The target is a tail completion protein, possibly a single domain of it, and the binder is a nanobody. The site spans a helix, a neighbouring strand and the loops at either end of that strand.

Target sequence: MAERWAQMTTDVIKGVAARIYEIMDGHATIYTGEVPQGYEPPCFFIEVLNAATELIVGRRYLETVNLNVSYFAPERDDGTVDHMNLEEIGERLRCALEYIHAAGNLTSGTDISSAEGDGAIHVAVTYAVHTLVPREEIPLMETLTQTPSVKEGG

Starting nanobody: QVQLQESGGGLVQAGGSLRLSCAASGRNVDKYNFGWFRQAPGKEREFVAAISWNGSTIKYVDSVKGRFTISRDNSKNTVYLEMNSLKPEDTAVYYCGAFIVANVDTNSTDLIDYWGQGTQVTVSS

A model of the two together, with the target as the first chain:
């Protein structure tokens, strides 16, 4: 269970990274996890804000990943923030992140929003993935829940 | 997609040197970050060195700093690992990896997009 959820988060991160790579035509430096010291714009940072798992029915789970993509633009010659570039890339991100491939599966992004802050544009998005847990890994309580929980009629 | 082929492995005595090569082919190979990883028998694959797509960022695991040098030649689409002062502990299969997410200090191999077949390095005492 825990190892599968860690892999799901990684698959979403890679799917987001691939979409950023596509919209930048491969000219993108993309980070996740620990923030490296001395990173140089232009660059993207993928941060997982929250991951959650919810039992839907039987052995089916809904796994949700809330994440943020930050884009840092090159400084203008005078050292000021290039707000036009931030807005342009932010708009492209909002469109691009509507769909990603996570582990080869087309996955839709929801609750997509963006905001500028601290010299960057930040785009938030949520992805939900349905998973099926193999029978040999299902706890006894879920088996009992399936039998007595035909409450979906009520 | 991207194919990676390592070469240059072999048997060497402790204190010796080897140069590994990773030939990359496929679409947009010059735009990937590359890394070297190694796997000793009975152990998990571990990070050794990485170089960014534009060459601006290079990182090493602490145990090889000062002994190993990673480089790339985009005219040949080839990544190198120059290995000096080799120790028996360096014995492993060495793998080349291509990746989009540039975190050179992550120990997670799950972020690697493409792997090579590996080349054996054996350091005898």
């Amino acid at each position: 269970m825990a190892e599968r959820w860690a892999q799901m988060t990684t698959d979403v991160i890679k799917g987001v990274a691939a979409r950023i790579y596509e919209i930048m035509d491969g000219h993108a430096t993309i980070y996740t996890g620990e923030v490296p010291q001395g990173y140089e714009p232009p660059c993207f940072f993928i941060e997982v804000l929250n991951a959650a798992t919810e039992l839907i029915v039987g052995r089916r789970y809904l796994e949700t990943v809330n994440l943020n993509v930050s884009y840092f633009a090159p400084e203008r010659d005078d050292g000021t923030v290039d707000h036009m570039n931030l807005e342009e890339i932010g708009e492209r991100l909002r469109c691009a992140l509507e769909y990603i491939h996570a582990a080869g599966n087309l996955t839709s992004g929801t609750d997509i929003s963006s905001a500028e802050g601290d010299g960057a544009i930040h785009v938030a998005v949520t992805y939900a993935v349905h998973t099926l847990v193999p029978r040999e890994e299902i706890p006894l309580m879920e088996t009992l829940t399936q039998t007595p929980s035909v409450k979906e009629g009520g | 997609q991207v194919q990676l082929q390592e070469s240059g492995g072999g048997l060497v005595q402790a204190g010796g040197s080897l140069r590994l090569s990773c030939a990359a082919s496929g679409r947009n190979v010059d735009k990937y970050n590359f890394g070297w990883f190694r796997q000793a028998p009975g152990k998990e694959r571990e990070f050794v060195a990485a170089i960014s797509w534009n060459g601006s960022t290079i990182k090493y695991v602490d145990s090889v700093k000062g002994r190993f040098t990673i480089s790339r030649d985009n005219s040949k689409n080839t990544v190198y690992l120059e290995m000096n002062s080799l120790k028996p502990e360096d014995t492993a299969v060495y793998y080349c990896g291509a990746f989009i997410v540039a975190n050179v200090d992550t120990n997670s191999t799950d972020l690697i997009d493409y792997w090579g077949q590996g080349t054996q390095v054996t350091v005898s005492s």

Numbering runs sequentially along each chain, without an antibody scheme. The target's helix runs through Thr10, Lys14 and Tyr21, a loop carries Asp25 to His27, and the strand from Ala28 to Tyr31 leads into a loop from Thr32 to Pro36. All structures and binding effects here are computed predictions, not experimental results. Each candidate is compared with the working design, the best so far.

Q: The binder's Val101, in CDR3, rests on target Tyr31 and Thr32, while its Asp113 grazes Lys14. What does V101M + D113E do?

A: The candidate is predicted to bind far more weakly and cannot be placed reliably on the target. Methionine may be too long for valine's space, but either change could be responsible.

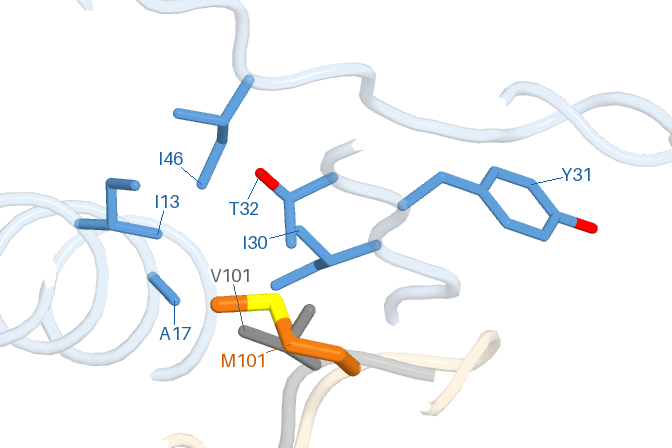
V101M near target Ile30, Tyr31 and Thr32, with the old side chain gray, the new one orange and target residues blue. Here and below, any dashes link polar atoms that lie close in one sampled model; the discussion ignores those that don't recur across predictions.

Q: Binder Asn103 lies against target Thr32. How does N103L + D113K fare?

A: It is a much poorer predicted binder, with no dependable pose. Leucine removes a polar group, and the new lysine might repel target Lys14.

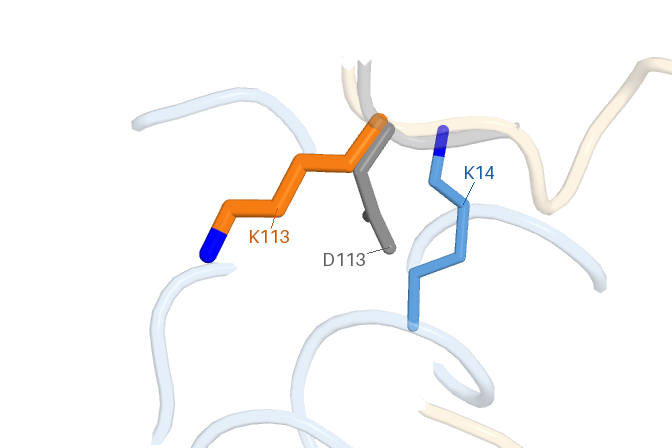
D113K beside target Lys14, with the candidate laid onto the earlier pose.

Q: In CDR1, Lys31 contacts target Tyr21, Gly26 and His27 and hydrogen-bonds to the Asp25 backbone. What about K31V + N103W, which also replaces the asparagine on Thr32?

A: Predicted binding is far weaker, and the placement is uncertain. Valine cannot supply lysine's side-chain hydrogen bond, and tryptophan may crowd the strand's end.

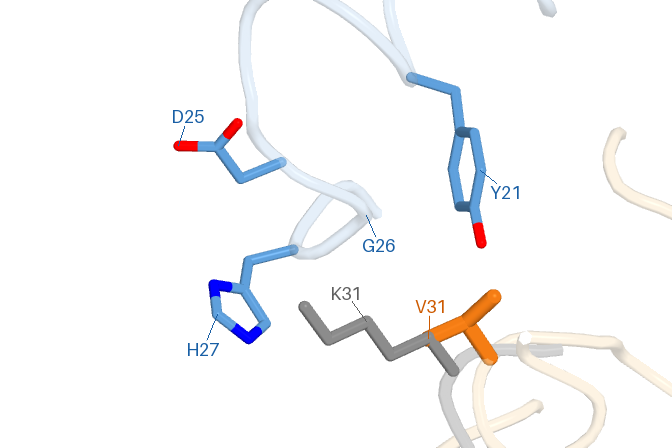
K31V with target Tyr21, Asp25, Gly26 and His27.

Q: What happens when that lysine alone changes, in K31M?

A: The candidate is predicted to bind more weakly. Methionine keeps Gly26 and His27, and its backbone hydrogen-bonds to Tyr21, but the bond to Asp25 disappears. Length alone seems insufficient without a polar, positive tip.

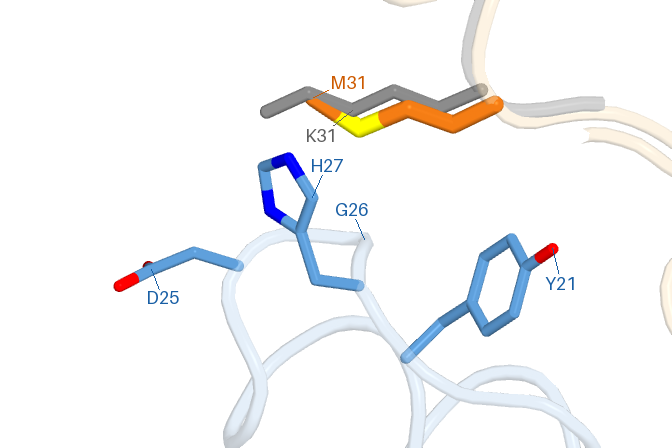
K31M with target Tyr21, Asp25, Gly26 and His27.

Q: Leu111 in CDR3 sits against Thr10 and Lys14 on the target helix. What follows from L111Q?

A: This single change gives a far poorer predicted binder with no reliable pose. Leucine probably covers threonine's methyl group and lysine's carbon chain, a job that suits polar glutamine badly.

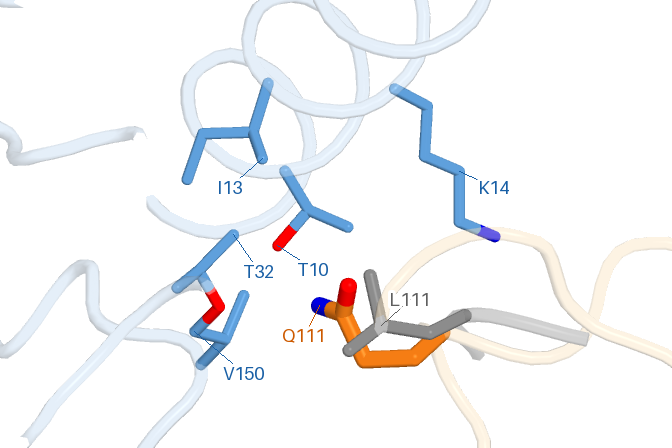
L111Q near target Thr10, Ile13 and Lys14.

Q: Binder Lys31 reaches the Asp25 loop, and binder Asp105 brushes target Glu34. How does K31R + D105S compare?

A: It is predicted to bind more tightly and becomes the working design. Arg31 keeps lysine's contacts and adds hydrogen bonds to His27 and, through its backbone, Tyr21. Ser105 hydrogen-bonds to the Glu34 backbone. Arginine's extra donors and the removal of an acid near Glu34 could both help.

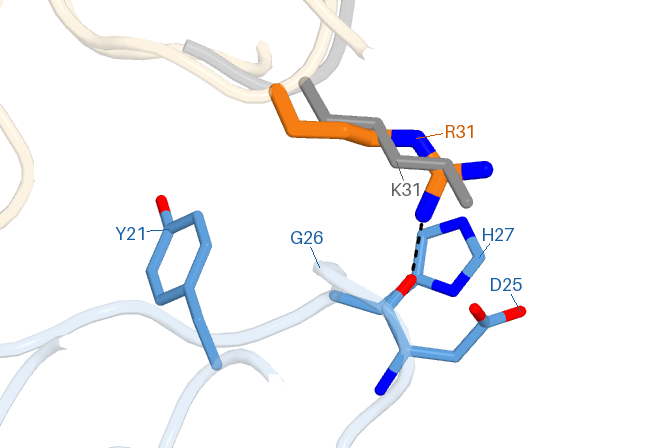
K31R with target Tyr21, Asp25, Gly26 and His27.

Q: In CDR3, Ala102 pairs backbone to backbone with target Ile30 and Thr32, and Asn103 touches Thr32. Val104 also pairs with Thr32 and contacts Tyr31, Glu34 and Pro36. What does A102F + N103D + V104L bring?

A: The result is a better predicted binder, and all three changes carry forward. The backbone pairing survives, Phe102 lies against Tyr31, Asp103 stays on Thr32, and Leu104 covers Tyr31 and Pro36. Binder Thr57 gains a hydrogen bond to Tyr31, while Ser105 loses its bond to Glu34. Fuller burial of the Tyr31 ring may explain the gain, though no single change can be credited.

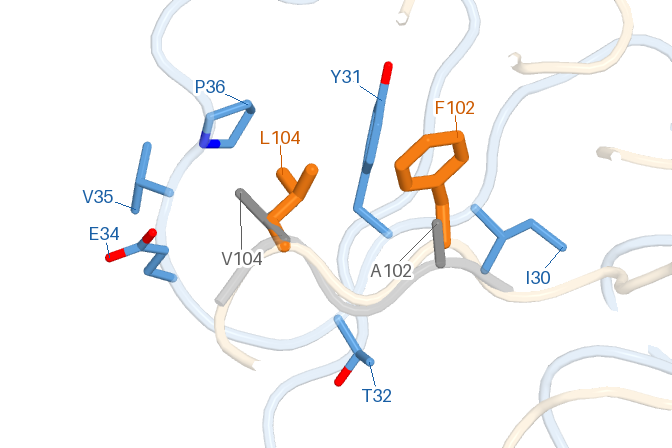
V104L and A102F along target Ile30 to Pro36.

Q: The binder's Tyr32, in CDR1, makes only glancing contact with target Tyr21. What is the effect of Y32L?

A: The candidate is predicted to bind more tightly and takes over as the working design. Leu32 settles against Tyr21, suggesting that a smaller, branched hydrophobic side chain fits this ring more closely.

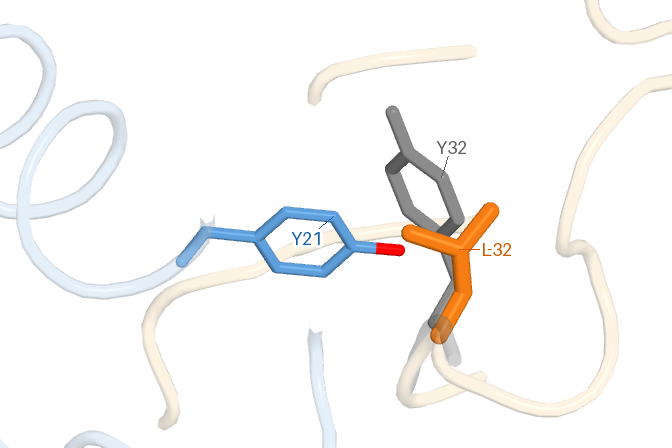
Y32L beside target Tyr21.

Q: Binder Asp110 hydrogen-bonds through its backbone to target Lys14, which Asp113 only skims. How does D110R + D113W do?

A: Predicted binding is weaker. Arg110 keeps the backbone bond and reaches Thr10, and Trp113 leans on Lys14. Despite the added contact, losing two acids near a lysine may make the charges less favorable.

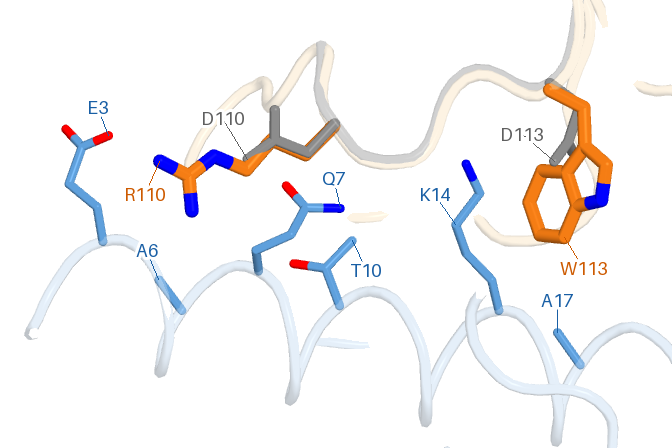
D110R and D113W near target Gln7, Thr10 and Lys14.

Q: Binder Phe102 pairs with the target strand and covers Tyr31, while Ser105 touches Gly33. What comes of F102Y + S105N?

A: It is a poorer predicted binder. Tyr102 keeps the same contacts, and Asn105 adds a hydrogen bond to the Glu34 backbone. Farther away, however, binder Arg31 loses the hydrogen bond and salt bridge it makes with Asp25 in the working design, which may outweigh that gain.

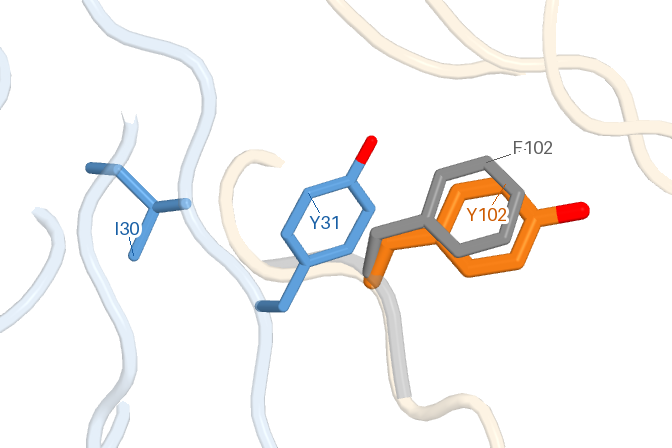
F102Y with target Ile30 and Tyr31.

Q: Binder Asp103 touches target Thr32, Leu104 spans Tyr31, Glu34 and Pro36, and Asp110 bonds to Lys14. What about D103I + L104I + D110Q?

A: The candidate is predicted to bind much more weakly. The pose shifts: Ile103 meets Ala17, Ile104 takes up backbone pairing with Ile30 as well as Thr32, and Gln110 hydrogen-bonds to Thr10. Arg31 pulls away from Tyr21 and Asp25. CDR3 seems to slip along the strand at CDR1's expense.

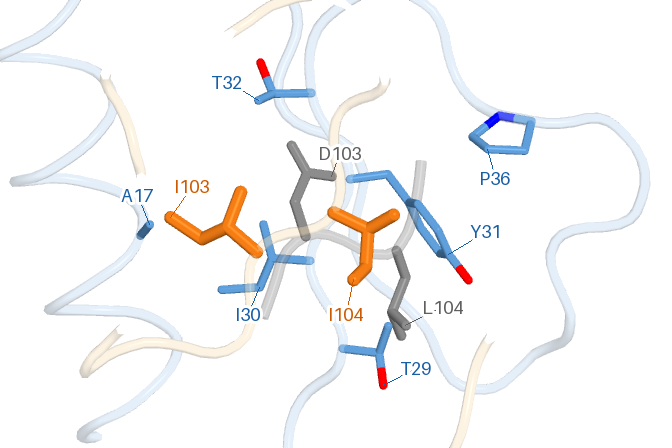
L104I and D103I near target Ala17, Ile30, Tyr31 and Thr32, with the old binder laid onto the new pose.

Q: Binder Ile100 rests on target Tyr21, and Ser105 on Gly33. How does I100A + S105D perform?

A: Binding is predicted to weaken. Ala100 still touches Tyr21 but offers less surface. Asp105 hydrogen-bonds to the Glu34 backbone yet brings two negative charges together. Either could be the cost.

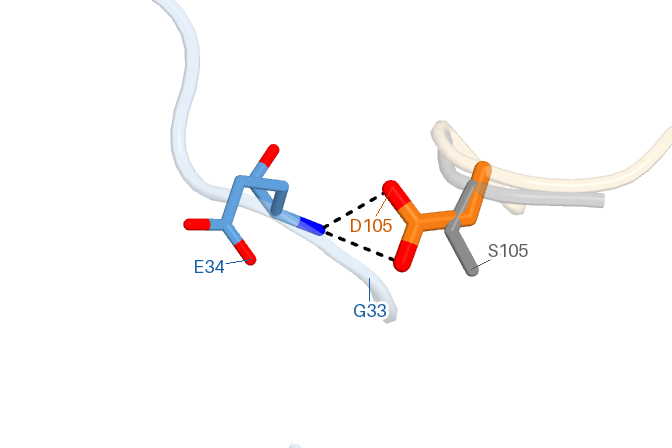
S105D beside target Gly33 and Glu34.

Q: With binder Ile100 on Tyr21 and Leu111 on Thr10 and Lys14, what does I100A + L111I do?

A: It makes a poorer predicted binder. Ala100 leaves Tyr21 and only brushes Ile30, while Ile111 scarcely reaches Thr10 and Lys14. Both changes appear to loosen the hold on the helix, so shape may matter alongside hydrophobicity.

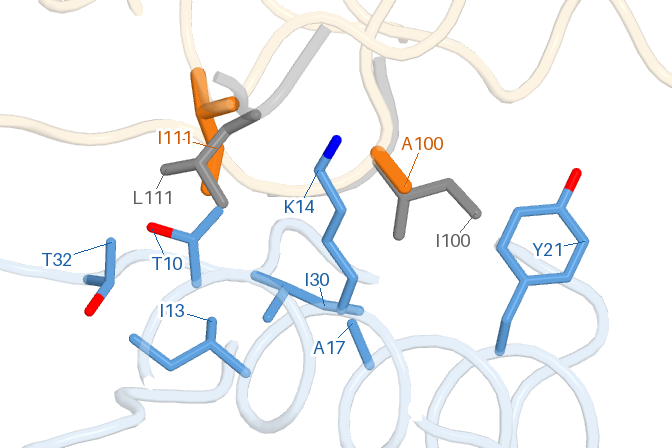
L111I and I100A near target Thr10, Lys14, Tyr21 and Ile30.

Q: Binder Leu104 covers target Tyr31, Glu34 and Pro36, Asp110 bonds to Lys14, and Ile112 grazes that lysine. What results from L104I + D110S + I112Y?

A: Predicted binding falls sharply. Ile104 retains only Pro36 and loses the Thr32 backbone pairing, and Arg31 loses its salt bridge. Ser110 and Tyr112 keep their predecessors' contacts. Isoleucine's branch near the backbone may fit poorly at 104, although it is never tested alone.

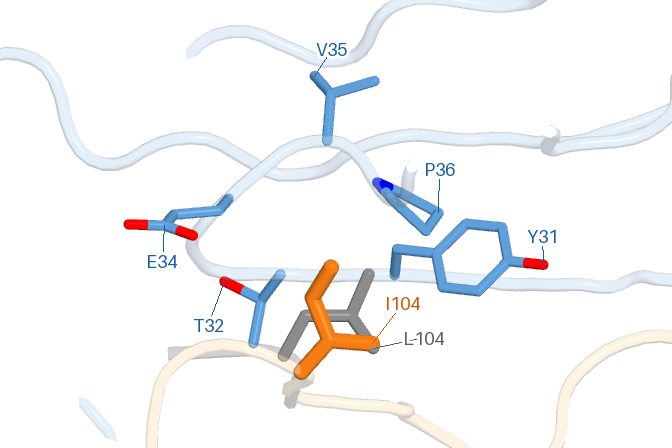
L104I along target Tyr31 to Pro36.

Q: Binder Val101 now contacts target Ile13 and Thr32, Asp103 touches Thr32, and Ile112 lies at the edge of Lys14. How does V101L + D103N + I112F turn out?

A: It is a far poorer predicted binder, without a trustworthy pose. As with methionine, a larger residue at 101 may not fit between helix and strand, but there are no contacts to confirm this.

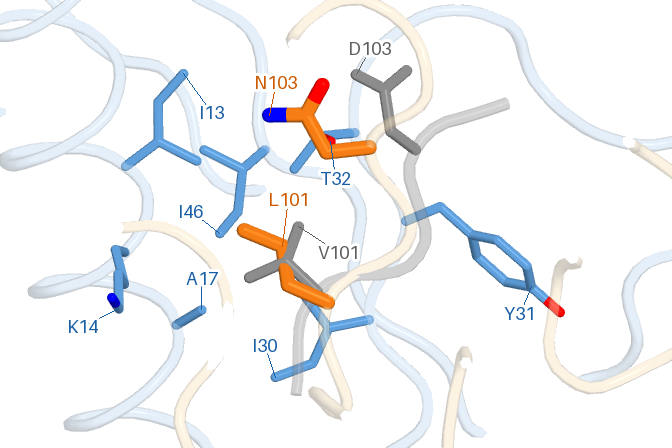
V101L and D103N near target Ile13, Ile30 and Thr32.

Q: In CDR2, Trp53 lies across target His27, Ala28 and Thr29 and hydrogen-bonds to Thr29. What does W53I do?

A: Predicted binding is about the same, and the working design keeps tryptophan. Ile53 loses the hydrogen bond and only skims Gly26, Ala28 and Thr29. Tryptophan's contacts apparently contribute less than their extent suggests.

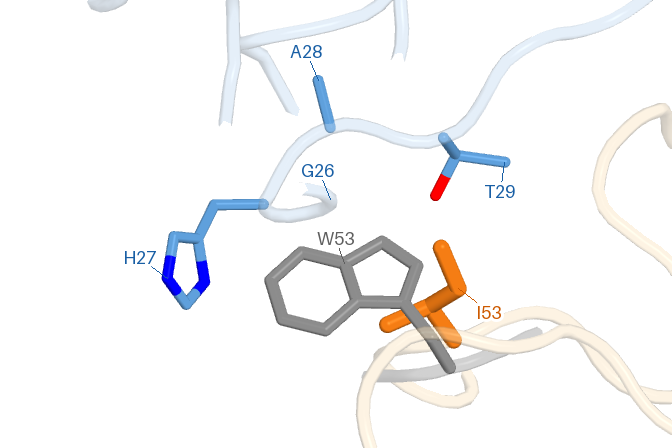
W53I with target Gly26 to Thr29.

Q: Binder Arg31 engages target Tyr21 and Asp25 to His27, while Phe102 pairs with Ile30 and Thr32 and covers Tyr31. What about R31H + F102N?

A: The candidate is predicted to bind far more weakly. His31 bonds to the Gly26 backbone and touches His27 and Ala28, but loses Tyr21 and Asp25. Asn102 still meets Tyr31 but loses the Thr32 pairing. A shorter, mostly neutral residue at 31 and a polar one at 102 probably weaken two separate anchors.

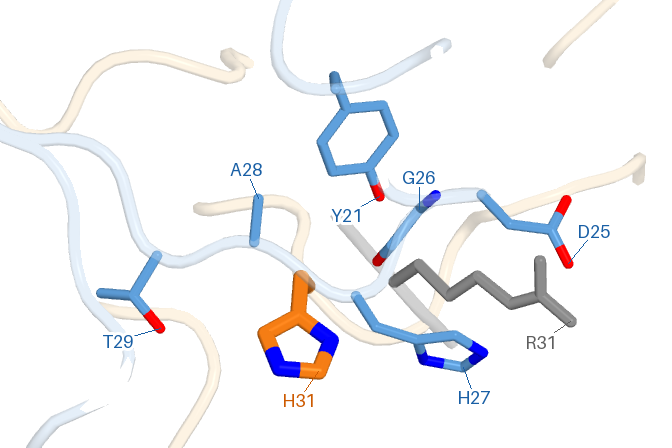
R31H near target Tyr21 and Asp25 to Thr29.

The best design overall carries K31R + Y32L + A102F + N103D + V104L + D105S. It is predicted to bind far more tightly than the starting nanobody, with a confidently modelled interface.

Final nanobody: QVQLQESGGGLVQAGGSLRLSCAASGRNVDRLNFGWFRQAPGKEREFVAAISWNGSTIKYVDSVKGRFTISRDNSKNTVYLEMNSLKPEDTAVYYCGAFIVFDLSTNSTDLIDYWGQGTQVTVSS

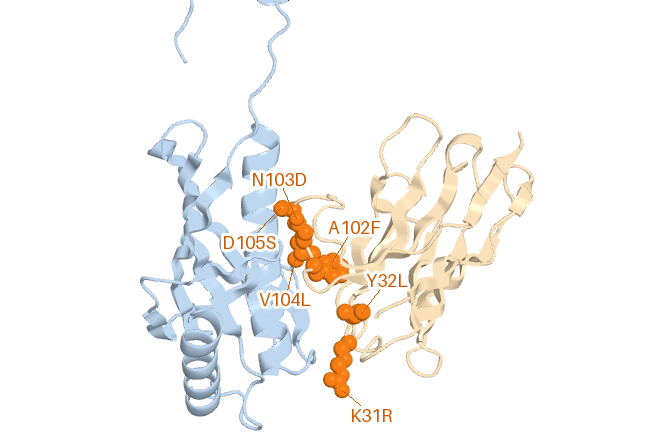
The whole final complex, with the target pale blue, the binder pale orange and side chains that differ from the start shown as orange spheres.

The predictions favor a CDR3 that pairs its backbone with target Ile30 and Thr32, with Phe102 and Leu104 covering Tyr31 and the leucine reaching Pro36. Alongside it, they favor a long, positive residue at binder position 31, preferably arginine, for the Asp25 loop. The target helix suits aliphatic side chains: Leu32 and Ile100 on Tyr21, compact Val101 on Ile13, and Leu111 on Thr10 and Lys14. A small, neutral residue suits 105, while 53 tolerates isoleucine.

The clearest things to avoid, each predicted from a single change, are glutamine at 111 and uncharged methionine at 31. Combined changes also argue, less firmly, against enlarging 101, shrinking 100, isoleucine at 104, an acid beside Glu34 and removing the acids near Lys14. Added contacts alone do not ensure tighter predicted binding, especially when an anchor elsewhere loosens.